The starting design is a 126-residue nanobody modelled against the bacteriophage P22 antirepressor protein C-terminal domain-containing protein of Rodentibacter pneumotropicus. All structures and binding effects described here are computed, and none are measured.

Target sequence: MTNRSNEKGRQIRKYFIECEKQAKLLQLALPEPPKMYQRDLTEKEMQDWCWAWYALRNYIDLTDKLQKQFGGFGGDYARAIRQLNERYGKLPQEMLPMLQRITAEFNQDITYGNG

Starting nanobody: QVQLVESGGGSVQAGGSLRLSCAASGNTDSIEMYGWFRQAPGKEREGVAALLPPVGLAYYADSVKGRFTVSLDNAKNTVYLQMNSLKPEDTALYYCAAVYDPGPGIPLDESYYDYWGQGTQVTVSA

Folding the sequences together gives this model.
Amino acid sequence: MTNRSNEKGRQIRKYFIECEKQAKLLQLALPEPPKMYQRDLTEKEMQDWCWAWYALRNYIDLTDKLQKQFGGFGGDYARAIRQLNERYGKLPQEMLPMLQRITAEFNQDITYGNG
Amino acid sequence: QVQLVESGGGSVQAGGSLRLSCAASGNTDSIEMYGWFRQAPGKEREGVAALLPPVGLAYYADSVKGRFTVSLDNAKNTVYLQMNSLKPEDTALYYCAAVYDPGPGIPLDESYYDYWGQGTQVTVSA
């Protein structure tokens, strides 16, 4: 009971301590979730954000077409169009998942019971 | 340019459910808004629901909020109207509609839609 039981008990405690240490290290290695902010939107505010996105997408589409047709001619306007596309051209694509999430949550709030 | 074909209509008892489908074909990548409209006998056609891809913004008539859900399967170019808790007042010919550029309009106003299907009948008995 003495030496063998004590040695096995000590090795079992070491094993559990090491397993807990490894589990803790795995938790620390997992990526942190993004910081979230809670803000309420009215129905009109949510709709206005969506329409602003459609407007932005349309303006970006226009400047992209202008760059393809006229960007090789030079001048101040050709440079400005190119800079707008380089700076902002990806914003509609980058914002889309957030707006899709917001509209899905809002649409669920107006769909009551029954589904 | 765009063809819309509705299906899924039929007869159902009050409280039942139906799902309407609208298969879009042709130049569907440019569609910016889909709408569902209905016309009951002796009444004006009225807007029921609208959906604006890709954001997914949806509008509903007050009379169907909470009972109807519009959705899009973009891979199949098919718009759905899930109709739950149906009432006899929902009896109508249901139309699918679409437009490339809705403009600054009212999504449930039929005057903003350029393309229309031929309709599918929904009948709800008491």

Numbering runs sequentially along each chain, and every mutation is in the binder. The nanobody meets the target's helices mainly through CDR2. Its L52, P54, V55 and L57 cover a largely nonpolar surface formed by target M46, C50, W51, W53, Y54, L96 and L99, while the loop's backbone hydrogen-bonds to target Y54, Q100, T103 and N107. Binder Y59 rests against target Q47 and hydrogen-bonds to W51. At the edges, binder E32 forms a salt bridge with target R57, and binder Y60 touches target I110.

Following G56N, Y59A and P102T, how does predicted binding compare with the parent sequence, here the starting design? It is far worse, and the variant cannot be placed reliably on the target. Alanine lacks the ring and hydroxyl that Y59 offered to target Q47 and W51, which is a plausible cause. However, the effects of changing G56, whose backbone bonded to target N107, and P102, which had no stable contact, cannot be separated from it.

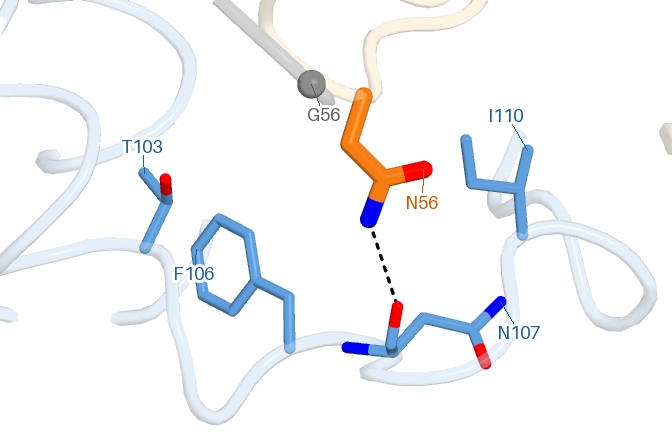
G56N near target T103, F106, N107 and I110, with the old side chain gray, the new one orange and target residues blue. These views use one predicted model apiece and draw its polar contacts as dashes; some don't hold up in repeat predictions, and the text doesn't count them.

Would the L57K variant be expected to bind less well than the parent sequence? Yes, far less well, with no dependable binding mode. The leucine lay against target M46 and C50, and a charged lysine probably suits that greasy surface poorly.

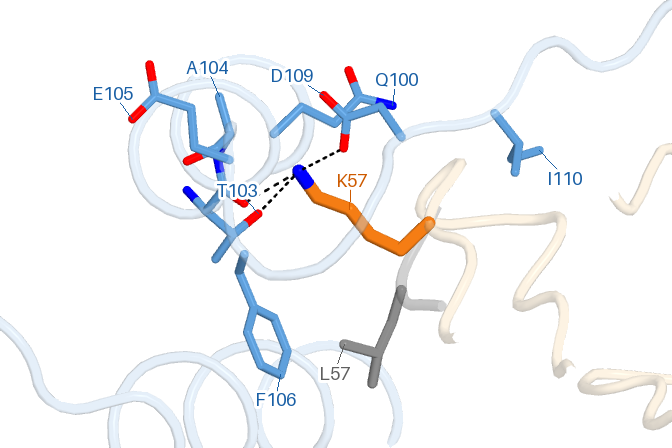
L57K with target T103, F106, D109 and I110.

Would swapping the parent sequence for the P53S variant improve predicted binding? Yes, and P53S is carried forward. Serine makes no lasting target contact, and the backbone hydrogen bonds from binder positions 52 and 53 to target Y54 disappear, as do some contacts of binder P54 and V55. In exchange, binder E32 and P102 settle against target Y54, with E32 also hydrogen-bonding to it. Removing the rigid proline may let the loops fit differently around this tyrosine.

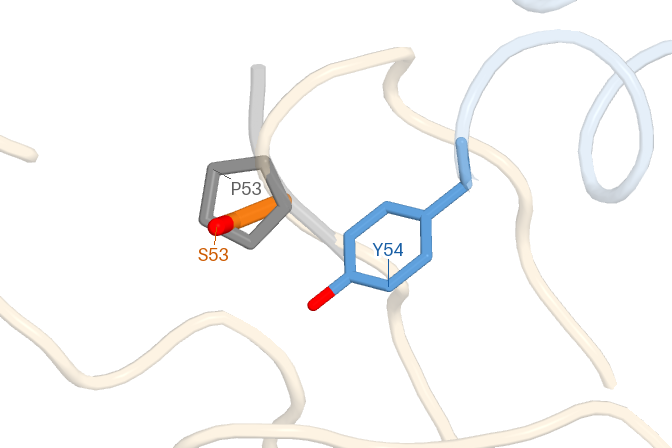
P53S beside target Y54.

With G56F, Y59K and P102Y, how does modelled binding compare? It is far worse, and no trustworthy arrangement emerges. Y59 again loses its ring, while bulky aromatics replace G56 and P102, the latter having rested on target W51 and Y54. Any of these could be responsible.

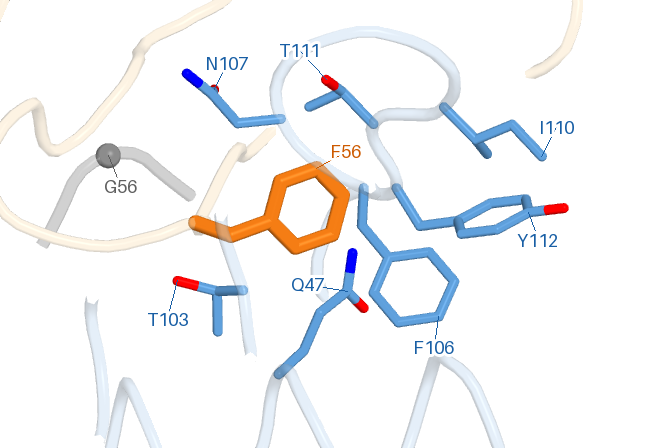
G56F with target T103, F106, N107 and I110.

Is a variant carrying G56L, Y100W and D101L predicted to bind less well? No, about as well, so the parent sequence stays. L56 keeps the backbone hydrogen bond to target N107, which needs no particular side chain. Binder positions 100 and 101 only graze the target around Y54, before and after. New contacts from binder L57 to target F106 and from binder A58 to target N107 bring no clear gain.

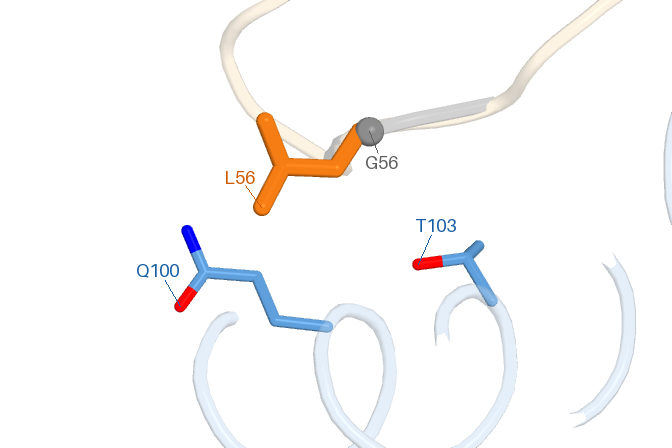
G56L near target Q100 and T103.

Would adopting E32D and L52F improve predicted binding? Yes, and this variant becomes the parent sequence. The shorter aspartate preserves the salt bridge to target R57 and the interactions with Y54. Phenylalanine keeps leucine's contacts with target W51 and Y54 and also reaches C50. Nearby, binder V55 and L57 gain contact with target T103, and L57 with F106. Fuller nonpolar packing may explain the gain, but neither mutation can be credited alone.

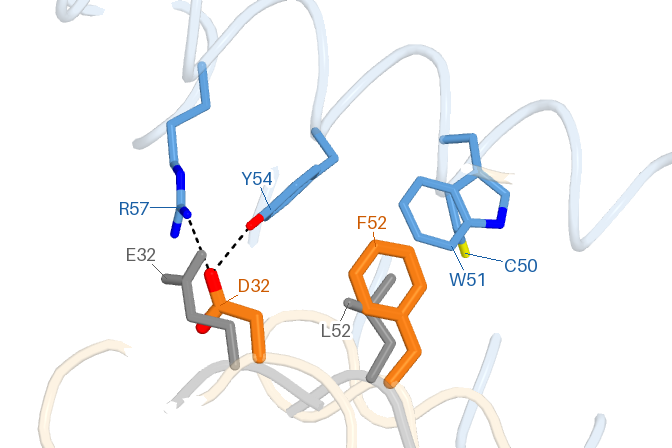
E32D and L52F with target C50, W51, Y54 and R57.

After G56L and A58P, where does predicted binding stand? It is comparable, and neither mutation is kept. Proline has no backbone NH, and it trades alanine's hydrogen bond to target N107 for packing against F106 and N107. The backbone bond at binder position 56 moves from target N107 to T103. Binder framework residues Y60, K65 and T69 gain interactions with target N107, I110 and T111, respectively, while binder V55 loses its packing against T103. The rearranged contacts give no net advantage.

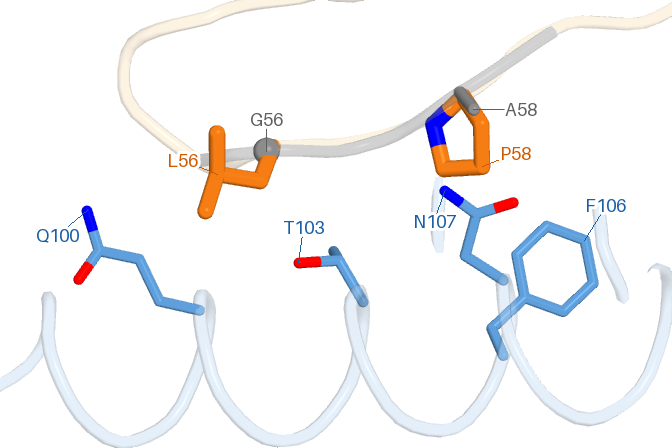
A58P and G56L with target Q100, T103, F106 and N107.

Would P54R be expected to weaken binding? Yes, greatly. The proline fitted against the rings of target W53 and Y54. Arginine retains the backbone bond to target Q100 but gives up that packing and brings a positive charge close to target R57. The binder shifts, its D32 loses the hydrogen bond to target Y54, and its V55 loses interactions with target W53 and T103. Charge repulsion and lost packing probably both contribute.

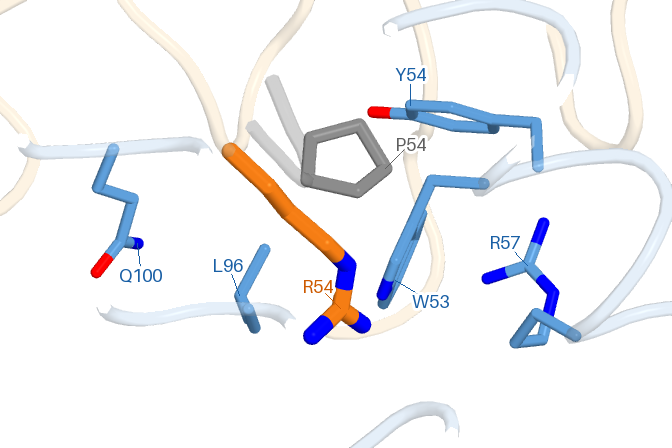
P54R with target W53, Y54, R57, L96 and Q100.

Would a switch to L57N and P102V improve modelled binding? No, it is a large setback that leaves the binder's placement uncertain. L57 sat among target Q47, C50, T103 and F106, and P102 against W51 and Y54. A polar asparagine in leucine's place is a likely problem, given the lysine result, though the valine may share the blame.

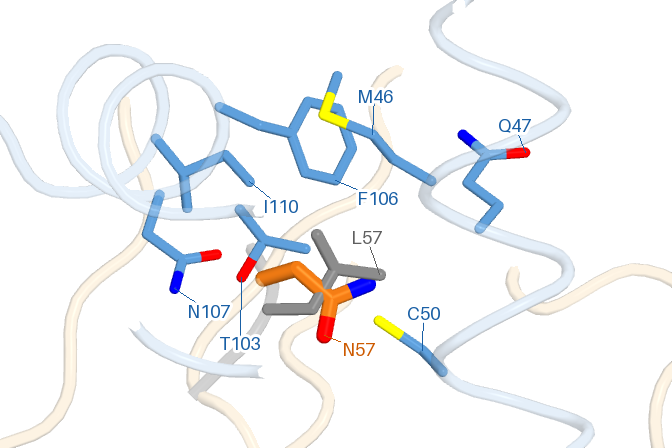
L57N with target M46, Q47, C50, T103 and F106.

Following D101E, how does predicted binding compare with the parent sequence? It is much the same, and the aspartate stays. Both acids only brush target Y54, so the added length appears to find nothing useful.

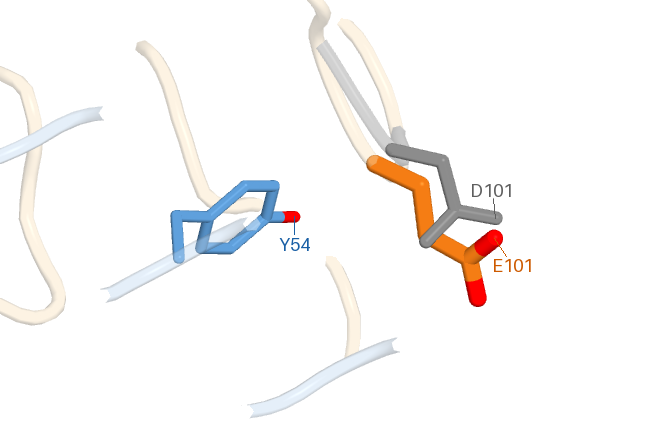
D101E beside target Y54.

Would the variant with F52L, A58P and G103E be predicted to bind less well? No, it binds better in the model and becomes the parent sequence. The restored L52 gives up target C50 but holds W51 and Y54, so phenylalanine is evidently dispensable. P58 again lies against target F106 and N107, while E103, like the glycine before it, scarcely meets target W51. Binder V55 exchanges packing with target T103 for L96, binder L57 exchanges F106 for M46, and the backbone bond of binder G56 moves from N107 to T103. CDR2 may be better seated, but the gain belongs to the combination, especially as A58P brought none alongside G56L.

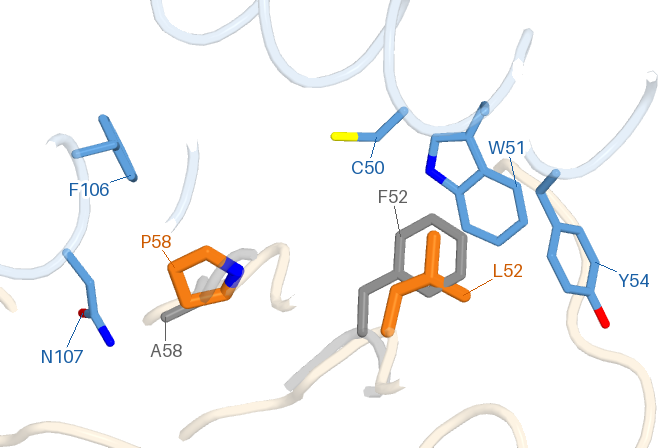
F52L and A58P with target C50, W51, Y54, F106 and N107.

Would taking L52Y, D101M and P102Y improve predicted binding? No, it is a setback. Y52 keeps target W51 but loses Y54. M101 cannot replace the hydrogen bond that D101 now makes to target Y54, and Y102 leaves the W51 and Y54 rings to skim R57. Binder D32 also loses its bond to Y54. Although binder S53 and V55 pick up interactions with that tyrosine, the overall grip around it seems poorer.

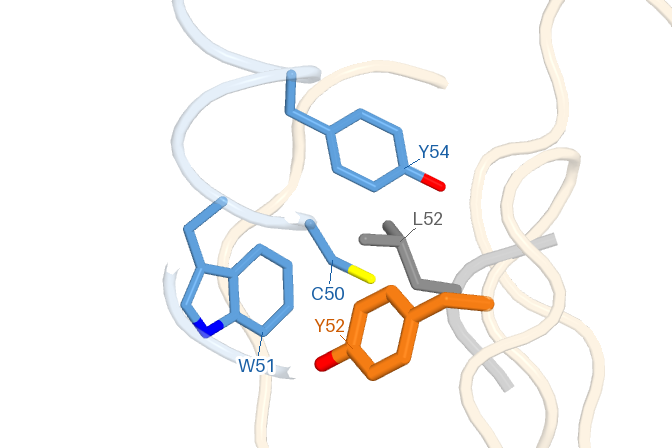
L52Y with target C50, W51 and Y54.

With G56L and D101E together, how does modelled binding compare? It is similar, so the parent sequence is retained. L56 keeps the backbone bond to target T103 and adds contact with Q100. E101 loses aspartate's hydrogen bond to target Y54, and binder L52 slips off the same ring. These changes may offset one another, or may each matter little.

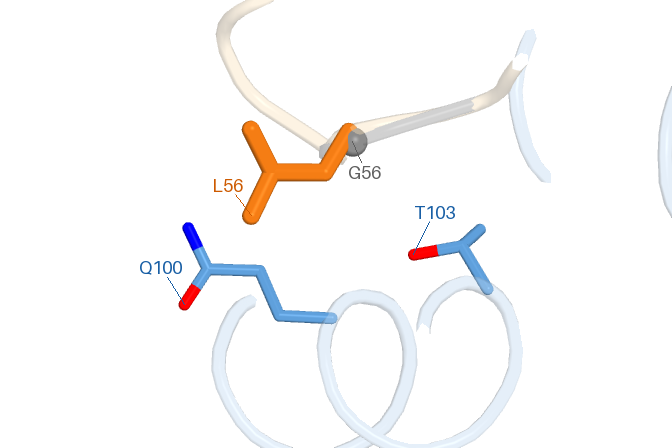
G56L with target Q100 and T103.

Is the L57I variant expected to bind less well? Yes, far less well, and no convincing complex is predicted. Leucine nestled among target M46, Q47, C50 and T103. Isoleucine has the same size and similar hydrophobicity but branches closer to the backbone, which suggests that this site selects for shape as well as nonpolar character.

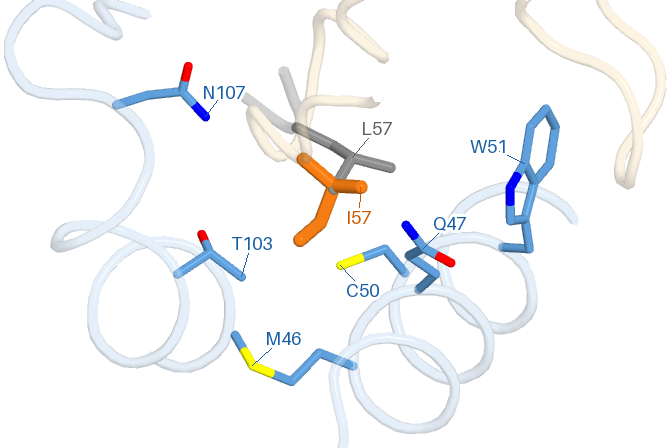
L57I with target M46, Q47, C50 and T103.

Would moving to T28A and G56L improve predicted binding? No, it is a sideways step and is not adopted. Binder position 28 has no persistent target contact with either residue. L56 preserves the backbone bond to target T103, while binder V55 loses touch with target L96 at no evident cost.

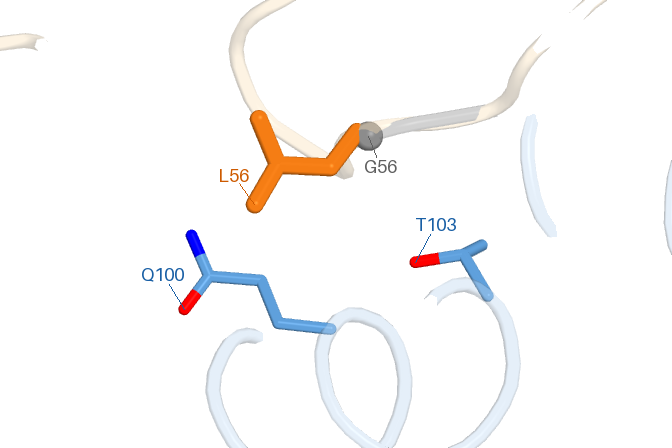
G56L alongside target Q100 and T103.

The best design overall carries E32D, P53S, A58P and G103E, with position 52 back to leucine. It is predicted to bind far better than the starting design, with a confidently modelled interface.

Final nanobody: QVQLVESGGGSVQAGGSLRLSCAASGNTDSIDMYGWFRQAPGKEREGVAALLSPVGLPYYADSVKGRFTVSLDNAKNTVYLQMNSLKPEDTALYYCAAVYDPEPGIPLDESYYDYWGQGTQVTVSA

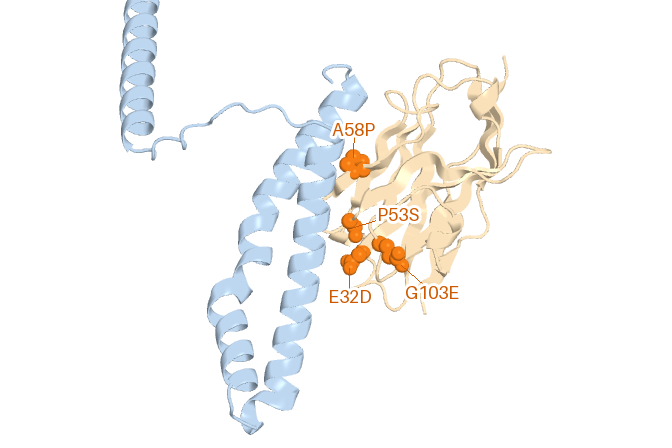
The whole final complex, with the target pale blue, the binder pale orange and side chains that differ from the start as orange spheres.

What does this target want from a binder? The predictions favor a closely fitting, largely nonpolar CDR2. Binder position 57 prefers leucine against target M46, Q47, C50 and T103. P54 and V55 cover target W53 and its surroundings while their backbones bond to Q100 and T103. Leucine or phenylalanine serves at 52 against target W51 and Y54, and serine is favored over proline at 53. Y59 and P102 look worth keeping beside target W51, although they were only changed in combinations.

Around this core, the models favor an acid at binder position 32 for target R57 and accommodate proline at 58 against target F106 and N107. Binder framework residues Y60, K65, T69 and V70 add polar interactions with target E43, N107 and T111. Glycine or leucine is tolerated at binder position 56, and position 101 allows some variation. The clearest things to avoid, by these predictions, are arginine at binder position 54, close to target R57, and charged, polar or beta-branched replacements for binder L57.